Recognition of a PqqD family chaperone by a nanobody

The target is a lasso peptide biosynthesis chaperone of the PqqD family, from Exiguobacterium.

Target sequence: MMETLKANRKFLRKEDILASEMDGELVMMSVTQGKYFSIGQSGVAIWGLLDQERTITELVHLLQERYEVDEETCRTEVTRFIELLVQKELVEVK

Starting nanobody, numbered sequentially along the chain: QVQLQESGGGLVAAGGSLRLSCAASGNTSRIYTMGWYRQAPGKERELVASITTGGTTLYADSVKGRFTISRDNAKNTVYLAMASLKPEDTAVYYCAAWLGERRPFFLADLSAPDYWGQGTQVTVSS

The predicted pose of the binder on its target:
């Protein structure tokens, strides 16, 4: 059930996040929380894709269009990363 | 473990300059981001600036244009050049470090450093 909910749920980056990118790294500030975060190079691509509502499966398939990676590995890592972003209130669940 | 040692604090007149240094020692190979927080009397700690291994910087709005963060990766040392200092900059300045992960997608919470220094006092007199 929990995995089904995550697989069917859509995720969207929150509007109150200010971000600055340099050399494939992203530094972010949550205006609402007054907290700062950073994302490493590969995660910047996911952040960019979350400018609109997307499911985990959609993110995985979009990443596979740009990178040679097997679906299971990509899904595992994307899911873990999205869970972190939601936990830190950088991404909302729709 | 990582140890962080600040230096360079002191008393300076308004409009003056100071340069803080923070050297990291110990198991430094996983340090990805280094930076500075400050805490004025009666206030919460606030992020002043951070810099990643790759050189990406972040500055608090209150210090933009006056403070410059830089980093010597070979020495595991971060610097904060502070210019045009104001009495409002008076605070204890803390060095901070964040570890990176070896996973393909990595998130660091800059509000929760993995390591803190002991702090160095900066006092700006009017």

All structures and binding outcomes here are computed predictions, and none comes from an experiment.

The first mutant, Phe105→Val in the nanobody's CDR3, is predicted to bind far worse than its parent, the best design so far. Phe105 nestles among the target's helical residues Ser42, Gly43, Ile46, Glu77, Val78 and Phe81. Valine is probably too short to fill this space, and the mutant finds no reliable binding position.

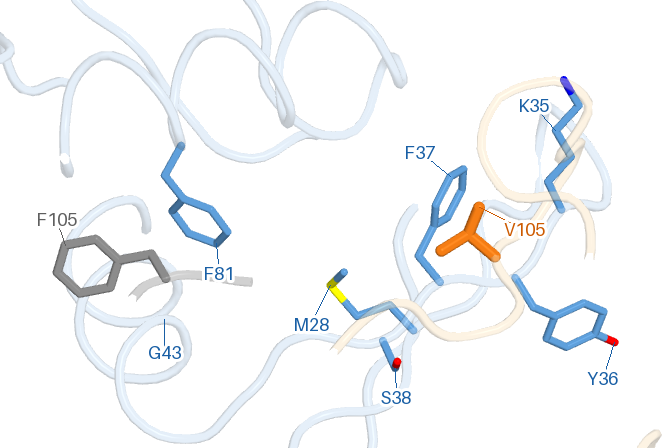
Phe105→Val laid onto the parent's pose near target Gly43 and Phe81, with the old side chain gray, the new one orange and target residues blue. Here and below, any dashes link polar atoms that lie close in one sampled model; the text follows the consensus of the predictions, so the two can differ.

Next door, Pro104→Gly is predicted to diminish binding. Proline rests against target Glu77 and restricts the loop's backbone. Glycine offers neither packing surface nor stiffness, which may be why its placement is uncertain.

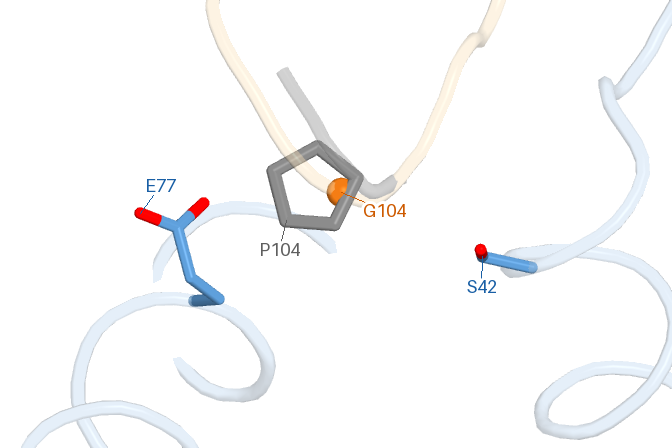
Pro104→Gly with target Ser42 and Glu77.

Together, Tyr32→Asn in CDR1 and Leu110→Asp and Ser111→Gly in CDR3 are predicted to diminish binding sharply. In the parent, Tyr32 hydrogen-bonds to target Glu25, Ser111 leans on Lys35, and Leu110 lies against Tyr36 and Phe37 while pairing its backbone with Tyr36. A charge beside these rings is plausibly costly, but the mutant has no dependable pose and no swap can be singled out.

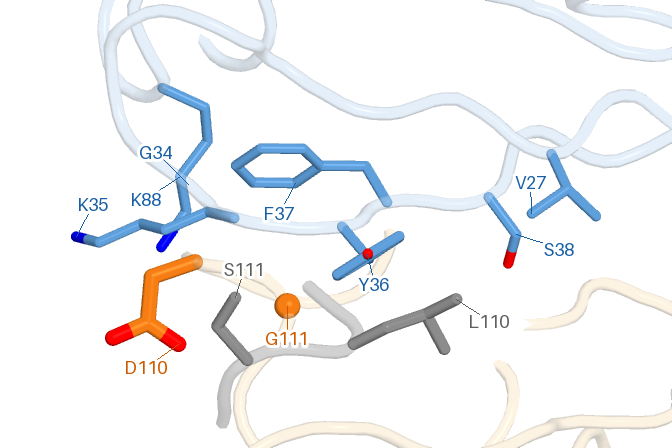
Leu110→Asp and Ser111→Gly laid onto the parent's pose beside target Lys35, Tyr36 and Phe37.

The mutant combining Thr52→Val in CDR2 with Phe106→Leu and Leu110→Pro is predicted to bind much worse. Valine lacks the hydroxyl that Thr52 offers target Glu25, and proline lacks the amide hydrogen used in strand pairing, here with target Tyr36. Phe106 makes a backbone bond to target Gly40. Any of these swaps could contribute to the unresolved pose.

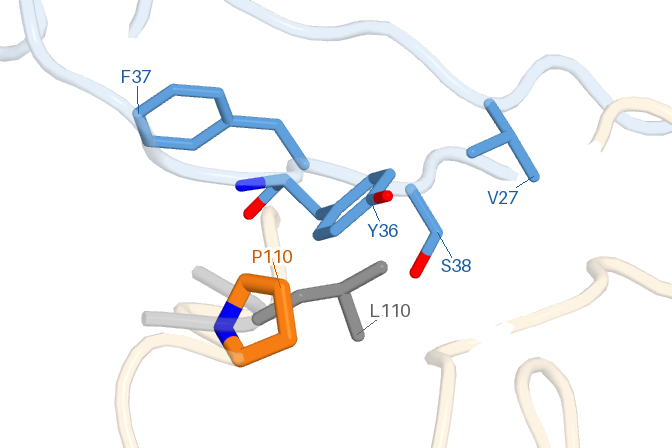
Leu110→Pro with target Val27, Tyr36, Phe37 and Ser38.

With Leu107→Gln, predicted binding drops steeply. The CDR3 leucine sits in a mostly hydrophobic patch of the target formed by Phe37, Leu84, Leu85, Lys88 and Leu90. Glutamine cannot be placed with confidence, probably because its amide would shed water without finding good polar partners.

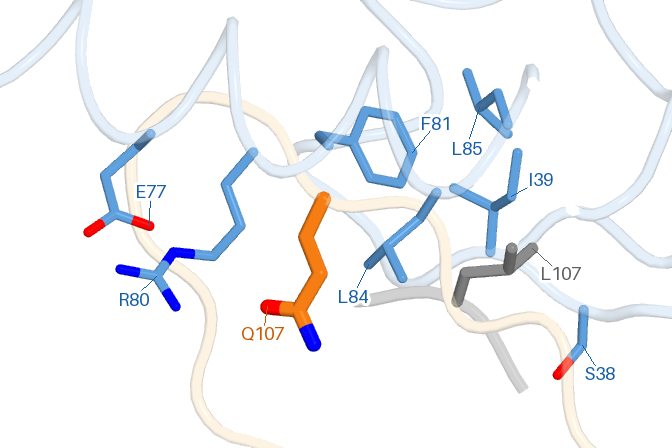
Leu107→Gln laid onto the parent's pose near target Phe81, Leu84 and Leu85.

Leu58→Phe, in CDR2, is predicted to leave binding about the same. Both side chains lie against Val27 and Tyr36 on the target's strands, so this surface seems to accept either hydrophobic shape. The parent keeps leucine.

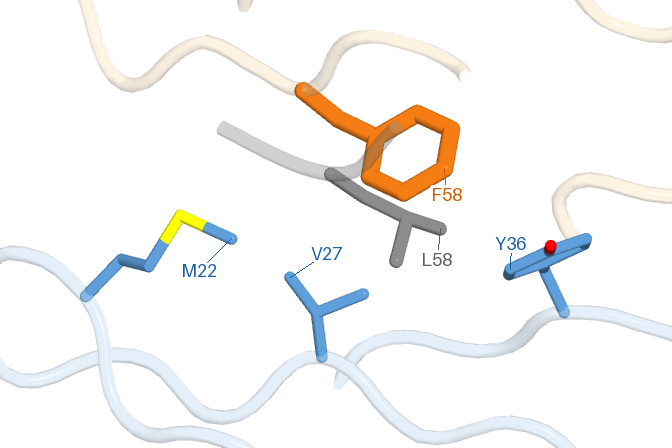
Leu58→Phe with target Met22, Val27 and Tyr36.

Ala108→Pro is predicted to diminish binding severely. This CDR3 alanine pairs its backbone with target Ser38, between the similar bonds made by nanobody residues 106 and 110. Proline cannot donate a backbone hydrogen bond and likely disrupts the pairing. No convincing complex emerges.

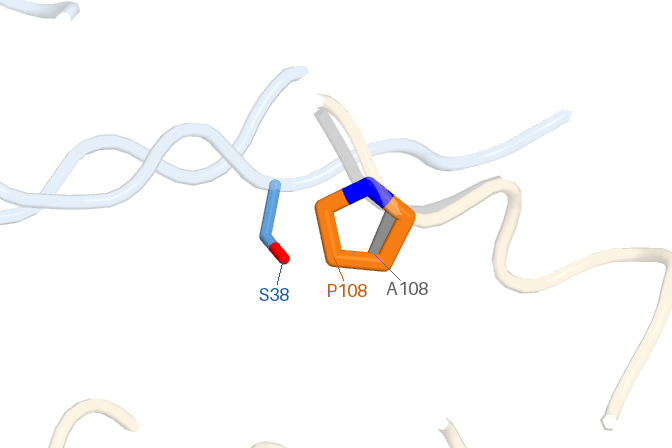
Ala108→Pro with target Ser38.

On its own, Phe106→Leu is predicted to bind far worse, again without a settled pose. This swap could therefore suffice to explain the earlier mutant that contained it. The contacts do not reveal why, since leucine could in principle make the same backbone bond to target Gly40.

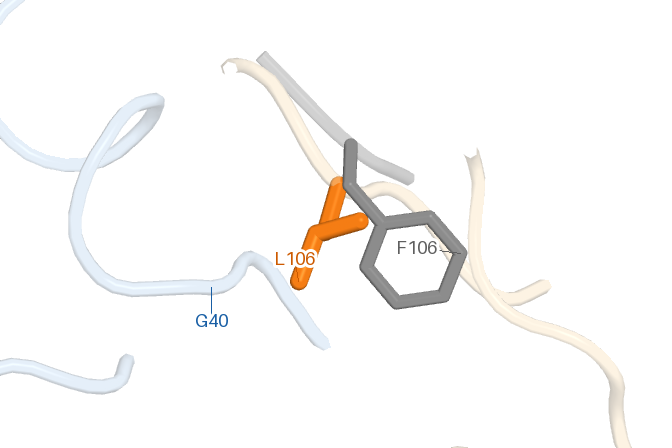
Phe106→Leu with target Gly40.

Thr52→Ser is predicted to boost binding. Threonine both packs against target Glu25 and hydrogen-bonds to it, whereas serine keeps only the bond. The hydroxyl appears to be the useful part, and losing the methyl may let it approach the carboxylate more easily. This mutant becomes the parent.

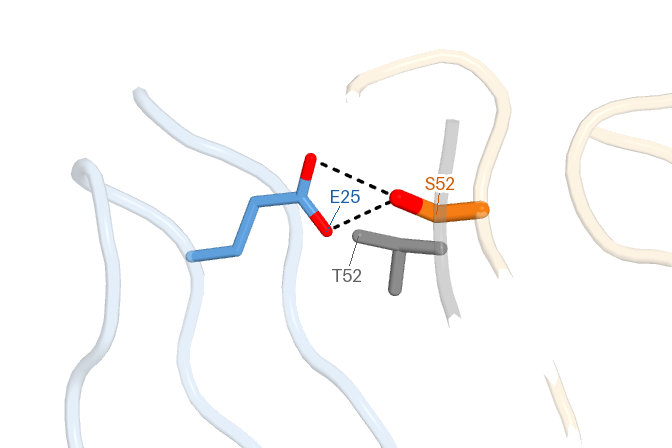
Thr52→Ser with target Glu25.

The Leu107→Trp mutant is predicted to bind far worse and has no well-defined position on the target. The indole may be too bulky for the space leucine occupies by target Phe37, Leu84 and Leu85. Taken with glutamine, this suggests a site selective for both size and nonpolar character.

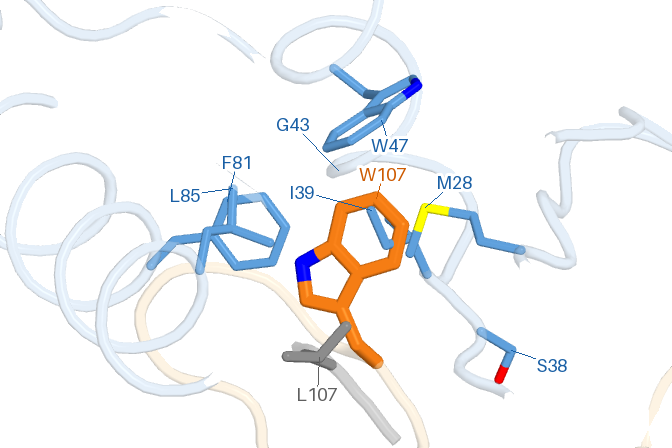
Leu107→Trp laid onto the parent's pose near target Ile39, Phe81 and Leu85.

Arg103→Asn, Phe106→Met and Ala108→Leu, all in CDR3, are together predicted to boost binding. Arg103 forms a salt bridge with target Glu77 but also presses against the like-charged Arg80. Asparagine hydrogen-bonds to Glu77 without that repulsion. Met106 makes a backbone bond to target Gly40, against which Phe106 packs in the current parent, and Leu108 preserves the backbone bond to Ser38. The credit cannot be divided, and all three swaps are carried forward.

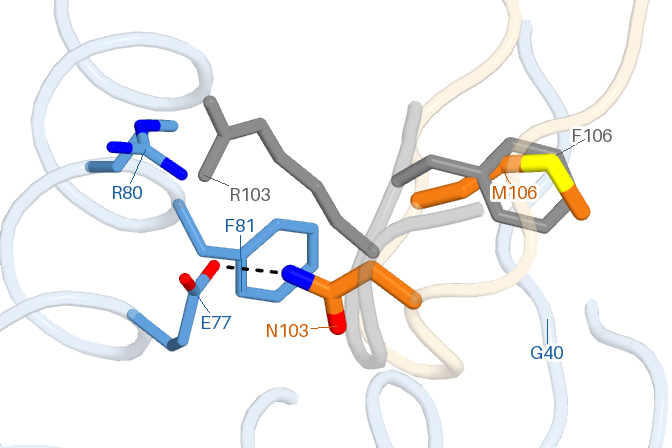
Phe106→Met and Arg103→Asn with target Gly40, Glu77, Arg80 and Phe81.

For Leu108→Phe, the prediction is much worse binding, with no trustworthy pose. Alanine and leucine both support the backbone bond to target Ser38. A rigid ring might hinder that close approach, though the contacts do not establish a cause.

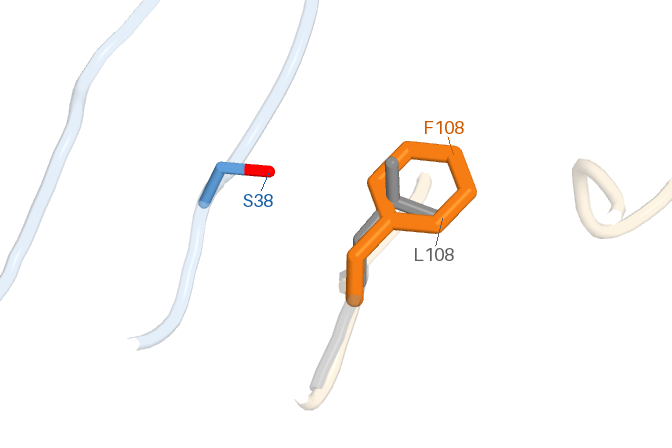
Leu108→Phe with target Ser38.

Asp109→Gln is predicted to diminish binding greatly. The CDR3 aspartate rests on target Phe37 and forms a salt bridge with Lys88. Glutamine is longer and neutral, and the lost charge pairing is a likely reason its pose is uncertain.

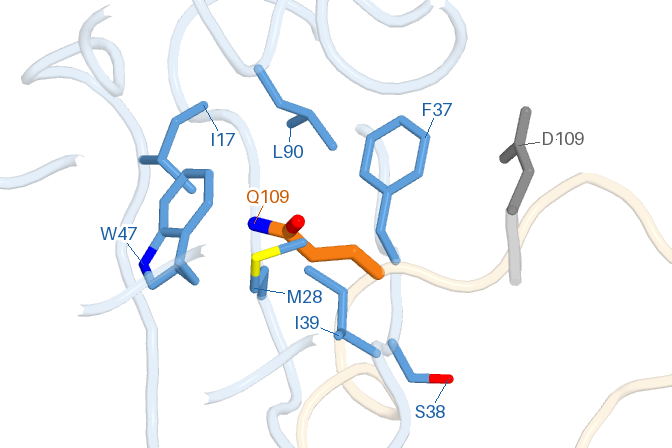
Asp109→Gln laid onto the parent's pose near target Phe37, Ser38 and Leu90.

The combination of Tyr32→His, Leu110→Gln and Ser111→Asn is predicted to bind far worse, and its placement is unresolved. It alters Tyr32's bond and packing with target Glu25, Leu110's fit against Tyr36 and Phe37, and Ser111's contact with Lys35 and bond to the Tyr36 backbone. Every mutant lacking Leu110 fares badly, but each carries other swaps too.

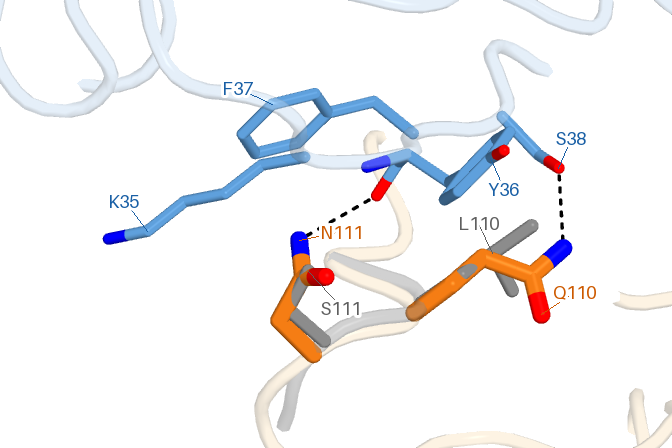
Leu110→Gln and Ser111→Asn with target Lys35, Tyr36, Phe37 and Ser38.

The Asn103→Gly mutant is predicted to bind better. Glycine gives up the hydrogen bond to target Glu77 and only grazes Gln41. Elsewhere, nanobody Phe105 now reaches target Leu63 and Met106 packs against Gly40, while Leu107 loses contact with Lys88. Backbone freedom may let the loop seat itself better, outweighing the lost bond. Glycine is kept in the new parent.

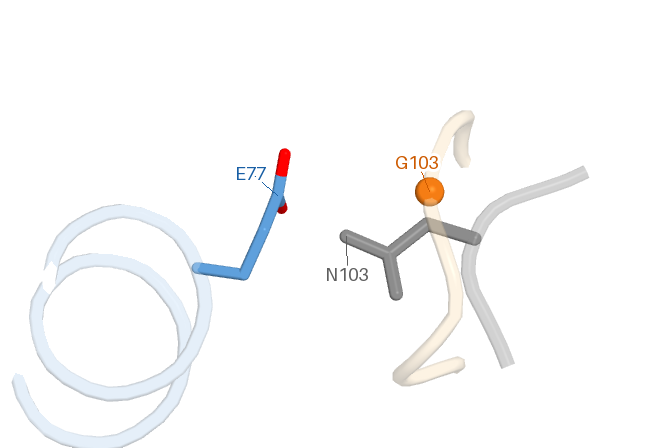
Asn103→Gly with target Glu77.

Ser111→Thr is predicted to diminish binding. Both residues lean on target Lys35, but only serine hydrogen-bonds to the backbone of Tyr36. The added methyl may turn the hydroxyl away from its partner.

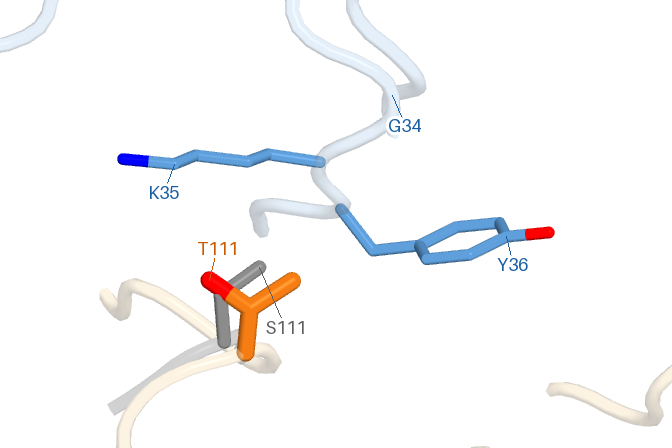
Ser111→Thr with target Gly34, Lys35 and Tyr36.

With Arg102→Gly, Pro104→Phe and Met106→Phe in CDR3, the nanobody is predicted to bind worse. Gly102 loses arginine's faint contact with target Arg80. Phe104 spreads over target Val69, Thr73 and Glu77 but lacks the backbone bond that proline makes to Ser42 in this parent. Phe106 merely brushes the target, losing the backbone bond to Gly40. Nanobody Leu107 regains target Lys88, while Phe105 loses Leu63. The new packing apparently fails to repay the lost bonds, though no swap is tested alone.

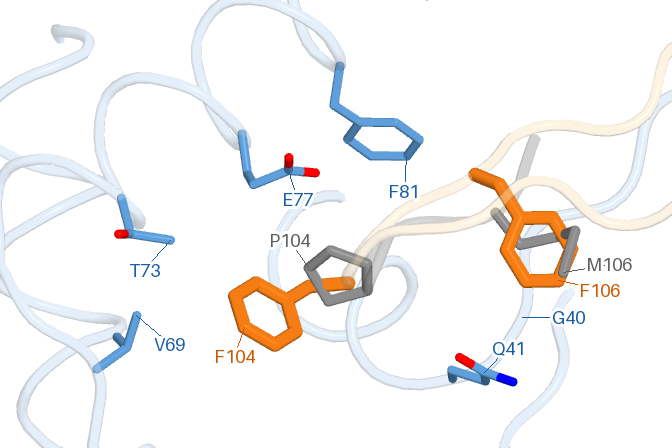
Pro104→Phe and Met106→Phe with target Gly40, Val69, Thr73, Glu77 and Phe81.

The best design overall carries Thr52→Ser, Arg103→Gly, Phe106→Met and Ala108→Leu. It is predicted to bind far better than the starting nanobody, with a confidently modelled interface.

Final nanobody: QVQLQESGGGLVAAGGSLRLSCAASGNTSRIYTMGWYRQAPGKERELVASISTGGTTLYADSVKGRFTISRDNAKNTVYLAMASLKPEDTAVYYCAAWLGERGPFMLLDLSAPDYWGQGTQVTVSS

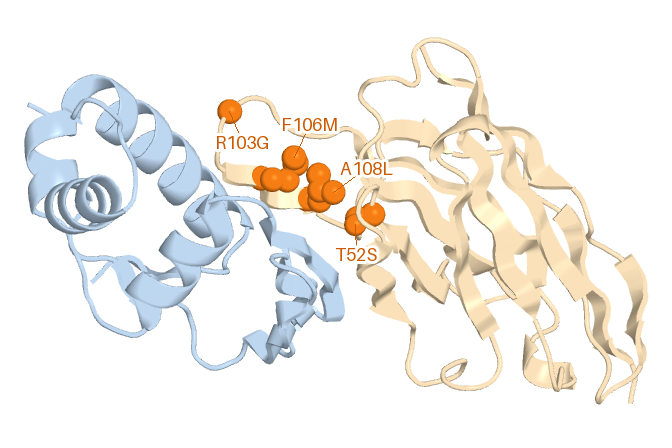
The final complex, with the target pale blue, the nanobody pale orange and side chains that differ from the start as orange spheres.

The predictions favor a CDR3 that lies along the target's strand, with nanobody residues 106, 108 and 110 pairing their backbones with target Gly40, Ser38 and Tyr36. Methionine, leucine and leucine serve there, although none is shown in isolation to improve predicted binding. The same loop supplies well-fitted hydrophobic anchors: a phenylalanine at 105 among the target's helices and a leucine at 107 against target Phe37, Ile39, Leu84 and Leu85. Just before them, flexible Gly103 followed by rigid Pro104 is preferred.

Among polar contacts, the predictions favor nanobody Asp109 opposite target Lys88, and small serine hydroxyls at 52 and 111 for target Glu25 and the Tyr36 backbone. Nanobody Tyr32 and Thr56 also bond to Glu25 in the model, and position 58 accepts leucine or phenylalanine. The swaps to avoid are valine at 105, leucine at 106, polar or oversized residues at 107, proline or phenylalanine at 108, loss of the charge at 109, and threonine at 111. Replacing Pro104 or Leu110 also looks risky.